A binder at this site has to satisfy two kinds of chemistry at once. Helical methionines and leucines lie beside the aromatic rings of a β-strand, offering greasy surface to cover. The strand also exposes backbone groups that need precisely placed hydrogen-bond partners, and charged side chains border the patch.

The target is a DUF2007 domain-containing protein from unclassified Alphaproteobacteria, possibly just one domain of it: MNLHSTEIRVGDSDLVLQMSRMREWLDSRRFEPAVFRYQHVDSSVVIQVDFAAEEQATAFAREFRGKLVR

The binder is a nanobody, which starts as: QVQLVESGGGLVQAGDSLRLSCAASGRTSSILALGWFRQALGKEREFVAVINLVFGRTYYTDSVKGRFTISRDNAKNTVYLQMNSLKPEDTAVYYCARARDFDDGKYPSESEYDYWGQGTQVTVSS

This is the structural model for those sequences.
Amino acid sequence: MNLHSTEIRVGDSDLVLQMSRMREWLDSRRFEPAVFRYQHVDSSVVIQVDFAAEEQATAFAREFRGKLVR
Amino acid sequence: QVQLVESGGGLVQAGDSLRLSCAASGRTSSILALGWFRQALGKEREFVAVINLVFGRTYYTDSVKGRFTISRDNAKNTVYLQMNSLKPEDTAVYYCARARDFDDGKYPSESEYDYWGQGTQVTVSS
Repeated sequence: MNLHSTEIRVGDSDLVLQMSRMREWLDSRRFEPAVFRYQHVDSSVVIQVDFAAEEQATAFAREFRGKLVR
Repeated sequence: QVQLVESGGGLVQAGDSLRLSCAASGRTSSILALGWFRQALGKEREFVAVINLVFGRTYYTDSVKGRFTISRDNAKNTVYLQMNSLKPEDTAVYYCARARDFDDGKYPSESEYDYWGQGTQVTVSS
């Protein structure tokens, strides 16, 4: 299975706000992530969102100032 | 910070339904995922269901799929577990817990939950 992973790092205090922005952005474009996870690392939260379509991953990473990881 | 209080447990007969509630208070803006666990007498606590409060994704252990539904009311900071077609083997103390981290690829292990309620007893007689 060919998934395209994005990684976004946010501050812990911004987590709920950024997740809400991500959901709204994805919903408005009808993008459905294949995998979603988040994990606290020190004072940050690393969010990983994987897509089946590379163009969706690229657009998402650009919008939320993340990076492609693969 | 986060306090979780379960309610809605009781004694019912096999085939009956119950709805459990988990009311969250304190720093509720930090709650992104809530789960339900249960512990039967003499057994280890086991995962039942979890809901991600932002994306709405839910996951269930196999033995409750099709019978239990986890849902949320964000305005009341409350998560529900609707339990239908109850069986004697569902008898347990049910705990609500907050998942600190979340991974769609697998539901978190018990050690990844950092706030726990005190539990509510569900007893299903045959």

All structures and binding effects here are computed, not measured in a laboratory. Numbering runs sequentially along each chain and follows no antibody scheme. Substitutions are always in the binder, and each step modifies the parent, meaning the best design so far.

## Step 1: N52H

Binder N52, in CDR2, rests against target F36. With histidine there, the modelled interaction gets much stronger, and this design becomes the parent.

H52 reaches target M19 and Y38 as well as F36. Its flat ring probably fills the space between helix and strand better than a small amide does. Binder S29 and A99 also gain backbone hydrogen bonds, though D101 loses one.

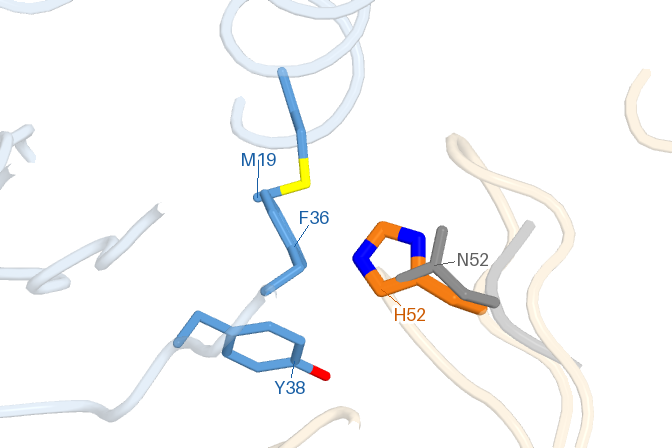
N52H beside target M19, F36 and Y38, with the old side chain gray, the new one orange and target residues blue. The close-ups each come from a single predicted structure, whose polar contacts are dashed; the discussion ignores those that don't recur across predictions.

## Step 2: F55W

Binder F55, also in CDR2, lies against target M19, R23, L26 and F36. Tryptophan is strongly disfavored by the calculation.

No reliable pose emerges, so there are no contacts to explain why. The larger ring may be hard to accommodate in this particular parent.

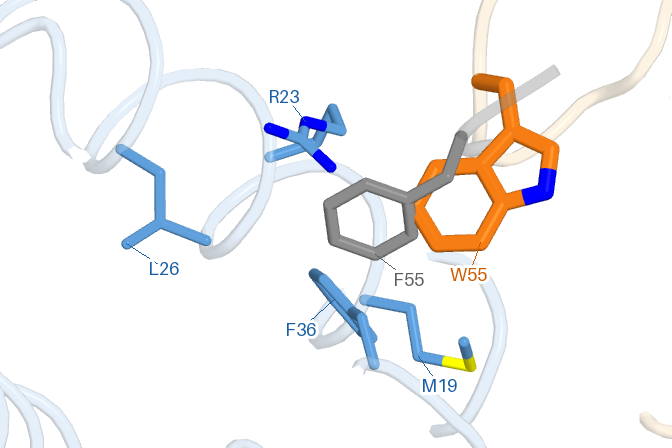
F55W with target M19, R23, L26 and F36.

## Step 3: V54R + D103N

Binder V54 touches target V16, M19 and R23, while D103 in CDR3 forms a salt bridge with target R37. The predicted effect of the pair is strongly negative.

The complex cannot be modelled with confidence. Placing arginine near target R23 and neutralizing a salt bridge could each cost something, but their effects cannot be separated here.

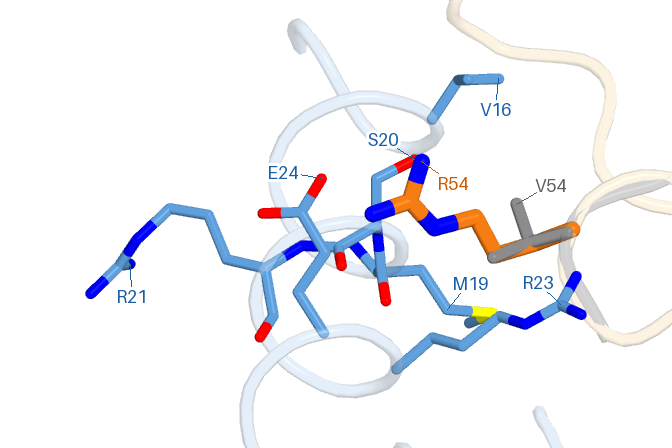
V54R laid onto the parent's pose, near target V16, M19 and R23.

## Step 4: D104E

Binder D104 touches target V35 and F36, and hydrogen-bonds to the F36 backbone through both its own backbone and its side chain. Glutamate underperforms badly in silico.

Only the backbone-to-backbone bond survives, and binder H52 loses target M19. The charge is unchanged, so the extra methylene probably carries the carboxylate past its partner.

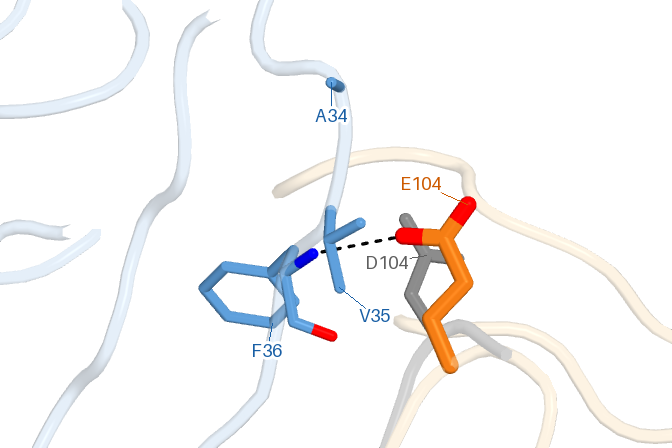
D104E alongside target A34, V35 and F36.

## Step 5: L32F + V54F

Binder L32, in CDR1, contacts target L15, V16, M19 and Y38, and V54 sits against the same helix. With both changed to phenylalanine, the modelled interaction gets far weaker.

The variant has no dependable pose. One or both rings may be too bulky for a place that aliphatic side chains already fill.

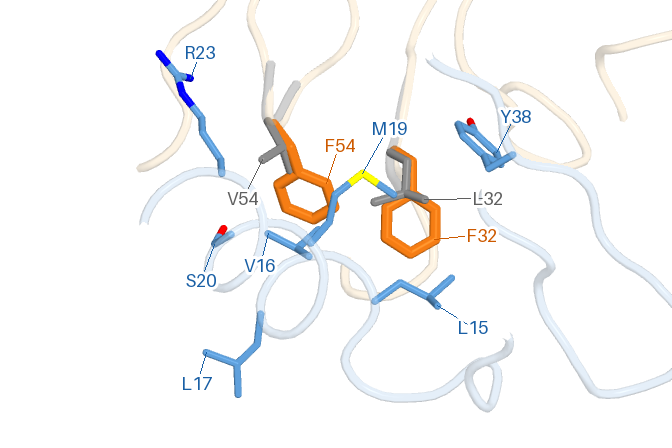
L32F + V54F laid onto the parent's pose, near target L15, V16, M19, R23 and Y38.

## Step 6: A33V + F55W + G105E

Binder A33 grazes target Y38, F55 covers M19, R23, L26 and F36, and G105 has no lasting contact. The combination outperforms the parent in silico and replaces it.

W55 keeps the old contacts, extends to target M22 and V49, and hydrogen-bonds to the M19 backbone, which phenylalanine's ring cannot do. E105 touches target V35 and forms a salt bridge with R37, while V33 still only grazes Y38. Binder R57 gains a salt bridge with target E32, and S29 loses its backbone bonds.

Since F55W alone was disfavored, tryptophan seems to need one or both companions. No single substitution can take the credit.

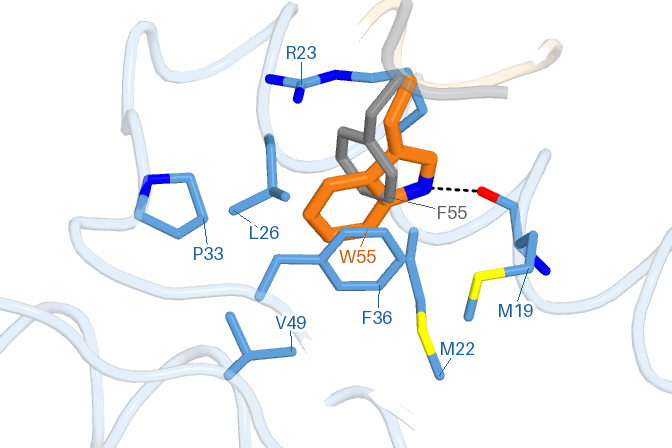
F55W among target M19, M22, R23, L26, F36 and V49.

## Step 7: R57P

Binder R57, in CDR2, pairs with target E32, hydrogen-bonds to the P33 backbone and leans on F36, though it sits near the like charge of R23. The calculation heavily disfavors proline.

P57 makes no sustained contact, and binder H52 loses target M19. Proline offers neither charge nor a hydrogen-bond donor, which likely outweighs any relief from repulsion.

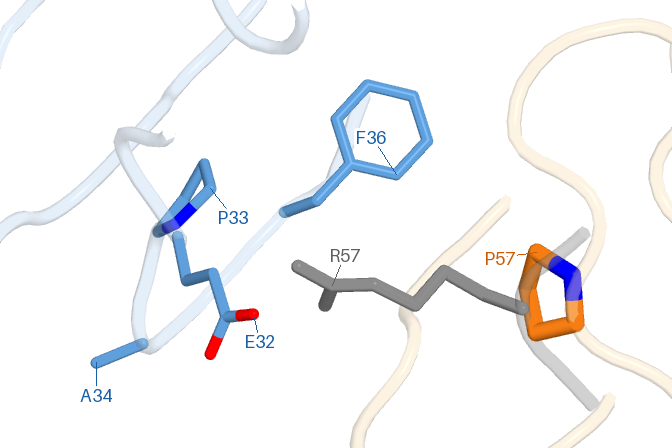
R57P near target E32, P33, A34 and F36.

## Step 8: H52N

This reverts binder H52, which spans target M19, F36 and Y38, to the starting residue. The predicted effect is large and negative.

N52 only brushes F36, and binder W55 loses target M22. A few gains in CDR1 do not compensate. Together with step 1, this supports histidine in two different backgrounds.

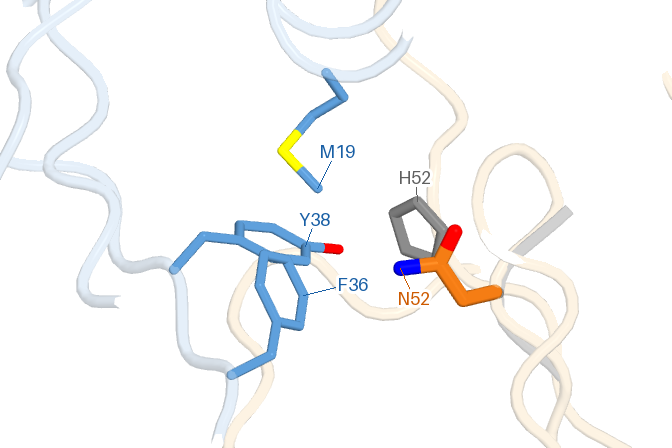
H52N beside target M19, F36 and Y38.

## Step 9: I31S + L34S

Neither of these binder CDR1 residues is in regular contact with the target. The double serine variant underperforms by a wide margin in silico.

No trustworthy pose is found, and direct contacts cannot explain that. One or both hydrophobic side chains may support the nanobody's own fold or loop shape.

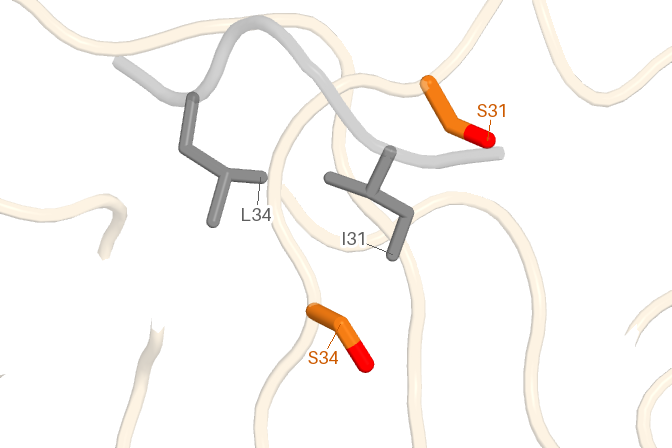
I31S + L34S, with no target residue close enough to draw.

## Step 10: H52D

Aspartate now replaces the binder histidine that touches target M19, F36 and Y38. The modelled interaction becomes much weaker.

Like asparagine, D52 just skims F36, and binder R57 loses its salt bridge with target E32. Both short side chains seem unable to cover what the ring covers, and a carboxylate is an awkward fit for such nonpolar surroundings.

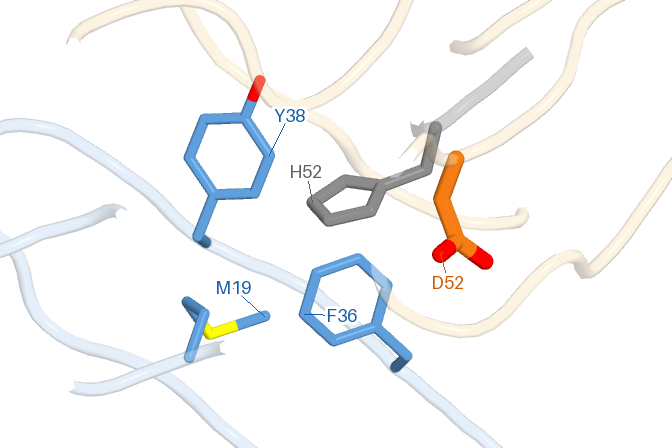
H52D beside target M19, F36 and Y38.

## Step 11: F102D

Binder F102, in CDR3, lies against target F36 and Y38 and pairs with the Y38 backbone. Aspartate is sharply disfavored by the calculation.

D102 keeps both its backbone bond and its contact with Y38 but gives up F36. Binder H52 also loses target M19 and Y38, suggesting that the phenyl ring helps organize a shared aromatic cluster.

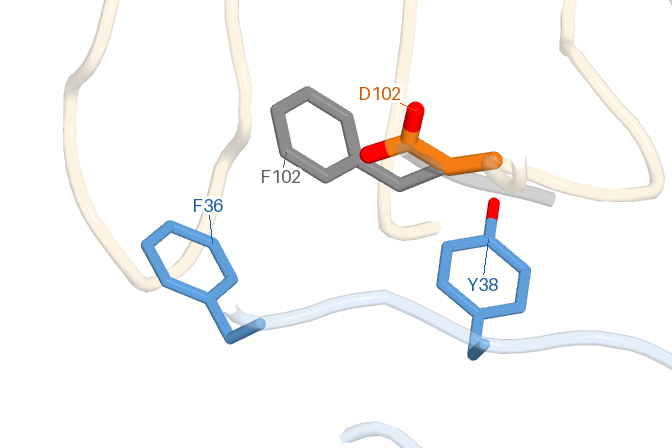
F102D against target F36 and Y38.

## Step 12: D101L + D104I + E105T

Binder D101 touches target Q39 and hydrogen-bonds to H40, D104 bonds to the F36 backbone, and E105 pairs with R37. Replacing all three has a strongly negative predicted effect.

The pose shifts. L101 retains only Q39, I104 hardly reaches F36, T105 disengages, and binder H52 loses its contacts. The acidic side chains may jointly keep CDR3 aligned along the strand.

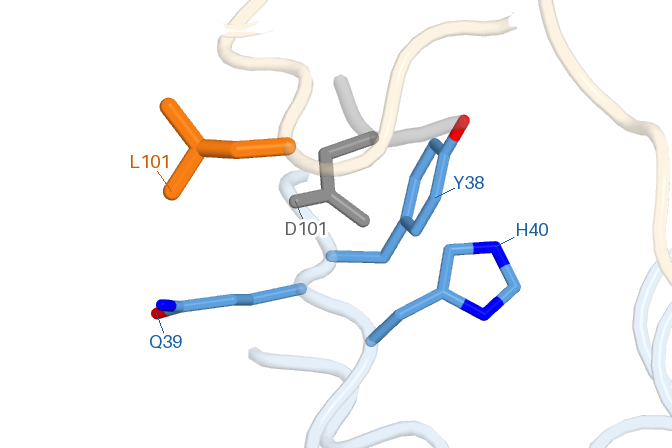
D101L near target Y38, Q39 and H40.

## Step 13: S30Q + F102V + D104E

Binder S30 lightly touches target V16, while F102 and D104 pair with the strand at Y38 and F36. This trio greatly underperforms in silico.

No convincing pose remains. D104E was already disfavored alone in an earlier parent, and valine removes an aromatic ring, so both are plausible contributors. The role of S30Q is unknown.

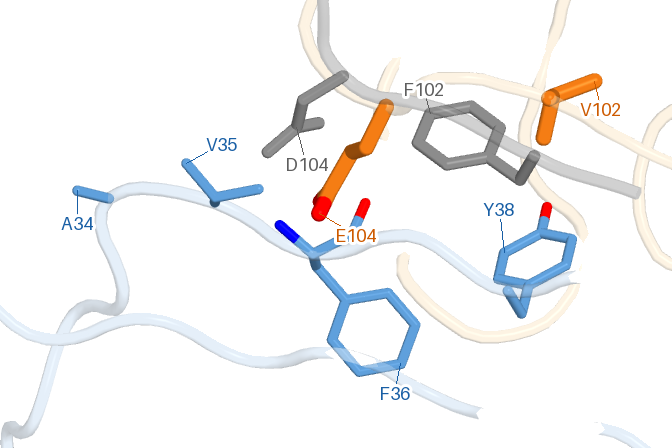
F102V and D104E along target A34, V35, F36 and Y38.

## Step 14: R57W

Tryptophan takes the place of binder R57, the partner of target E32, P33 and F36. The modelled interaction weakens greatly.

The model gives no secure placement for this variant. An indole cannot replace the salt bridge, and its rigid bulk may fit poorly beside the target's loop.

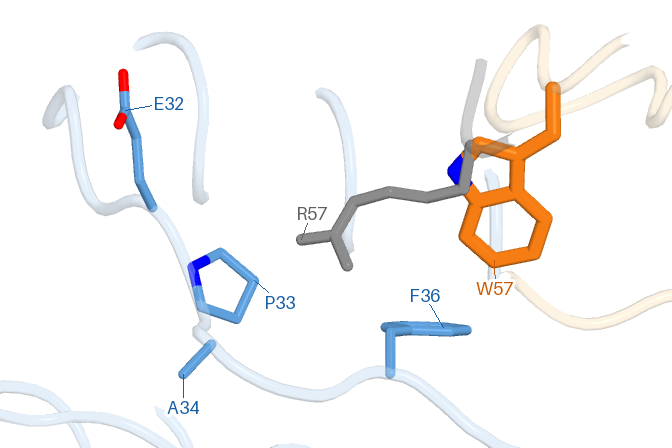
R57W near target E32, P33, A34 and F36.

## Step 15: R57Y

Tyrosine is tried at the same binder position, where arginine reaches target E32, P33 and F36. It is strongly disfavored by the calculation.

Y57 keeps F36 but makes neither the salt bridge nor the hydrogen bond, and binder H52 loses target M19 and Y38. All three replacements point to the value of arginine's long, charged, hydrogen-bonding side chain.

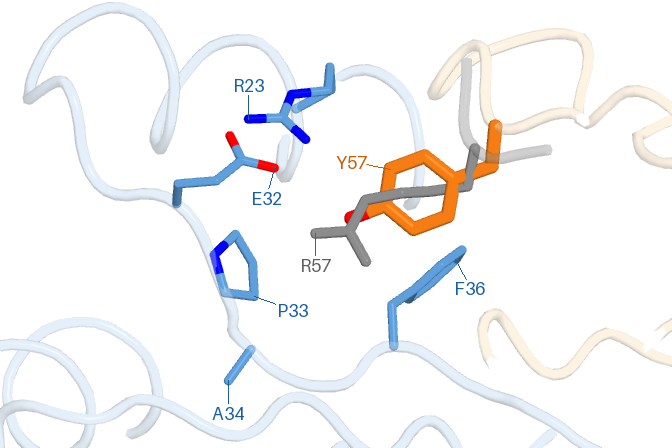
R57Y with target R23, E32, P33 and F36.

## Step 16: W55G

Binder W55 nestles among target M19, M22, R23, L26, F36 and V49. For glycine, the predicted effect is heavily negative.

No well-defined pose is obtained. Removing the side chain presumably leaves this hydrophobic pocket empty, and may loosen CDR2 as well.

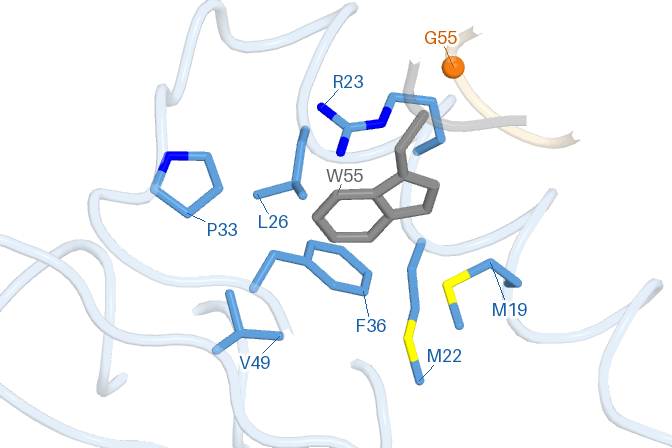
W55G among target M19, M22, R23, L26, F36 and V49.

## Step 17: A99S + D103S

In the binder's CDR3, A99 has no persistent contact and D103 forms a salt bridge with target R37. The calculation favors the two serines, and they are carried forward.

S99 still makes no stable contact, and S103 only brushes target F36 and R37. Binder R100 gains a backbone hydrogen bond to target H40. The contacts do not clearly explain the improvement or assign it to either serine. With binder E105 also serving R37, the D103 salt bridge may have become dispensable.

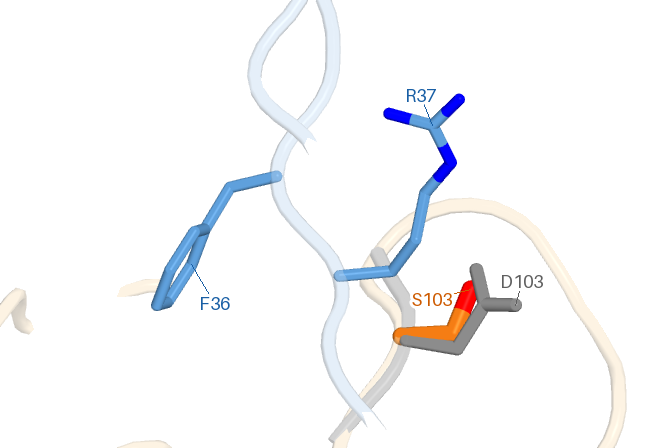
D103S beside target F36 and R37.

## Step 18: F102L + S103H + D104I

Binder F102 and D104 pair with the backbone of target Y38 and F36, with S103 making light contact between them. After these substitutions, the modelled interaction gets far weaker.

The binder changes pose. L102 now pairs with F36 instead of Y38, H103 bonds to the target's P33 backbone, and I104 makes no lasting contact. CDR3 appears to slip along the strand, and binder H52 loses target M19 and F36.

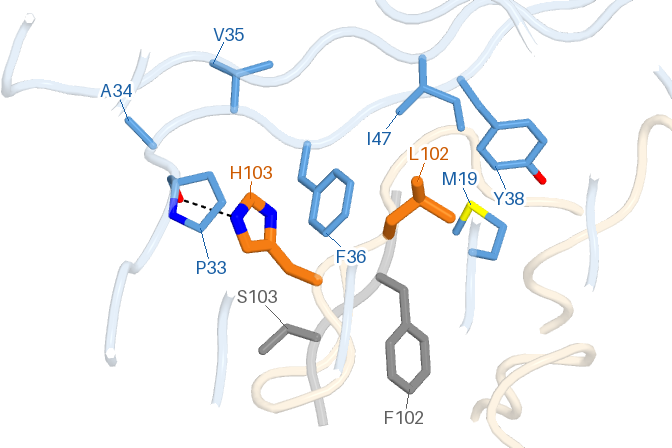
F102L and S103H near target M19, P33, V35, F36 and Y38, with the old binder laid onto the new pose.

## What this target wants

The best design comes from step 17 and carries A33V + N52H + F55W + A99S + D103S + G105E. It far outperforms the starting nanobody in silico, and its interface is predicted with confidence.

Its sequence is: QVQLVESGGGLVQAGDSLRLSCAASGRTSSILVLGWFRQALGKEREFVAVIHLVWGRTYYTDSVKGRFTISRDNAKNTVYLQMNSLKPEDTAVYYCARSRDFSDEKYPSESEYDYWGQGTQVTVSS

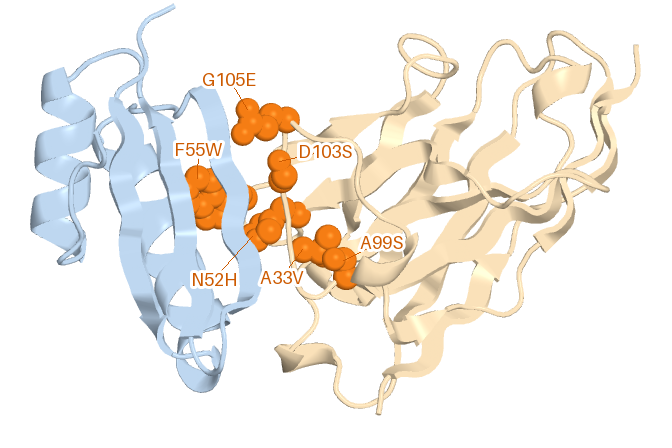
The final complex, with the target pale blue, the binder pale orange and side chains that differ from the start as orange spheres.

The predictions favor rings over the target's hydrophobic patch. Binder H52 spans target M19, F36 and Y38, and binder F102 joins it on the two aromatics. Binder W55 fills the pocket around target M22, L26 and V49, although it is favored only as part of a combination.

Along the strand, the calculations favor backbone pairing from binder F102 and D104, with aspartate's short reach at 104. Binder R100 and D101 continue the hydrogen bonding at target H40. At the rim, the preferred design matches charges, binder R57 to target E32 and binder E105 to target R37, while position 103 can do without its acid.

The predictions argue against short polar replacements at binder positions 52 and 102, emptying the pocket at 55, lengthening D104 and exchanging R57 for an uncharged ring. On the weaker evidence of combined substitutions, they also favor keeping binder L32 and V54 modest in size, and I31 and L34 hydrophobic even though neither holds onto the target.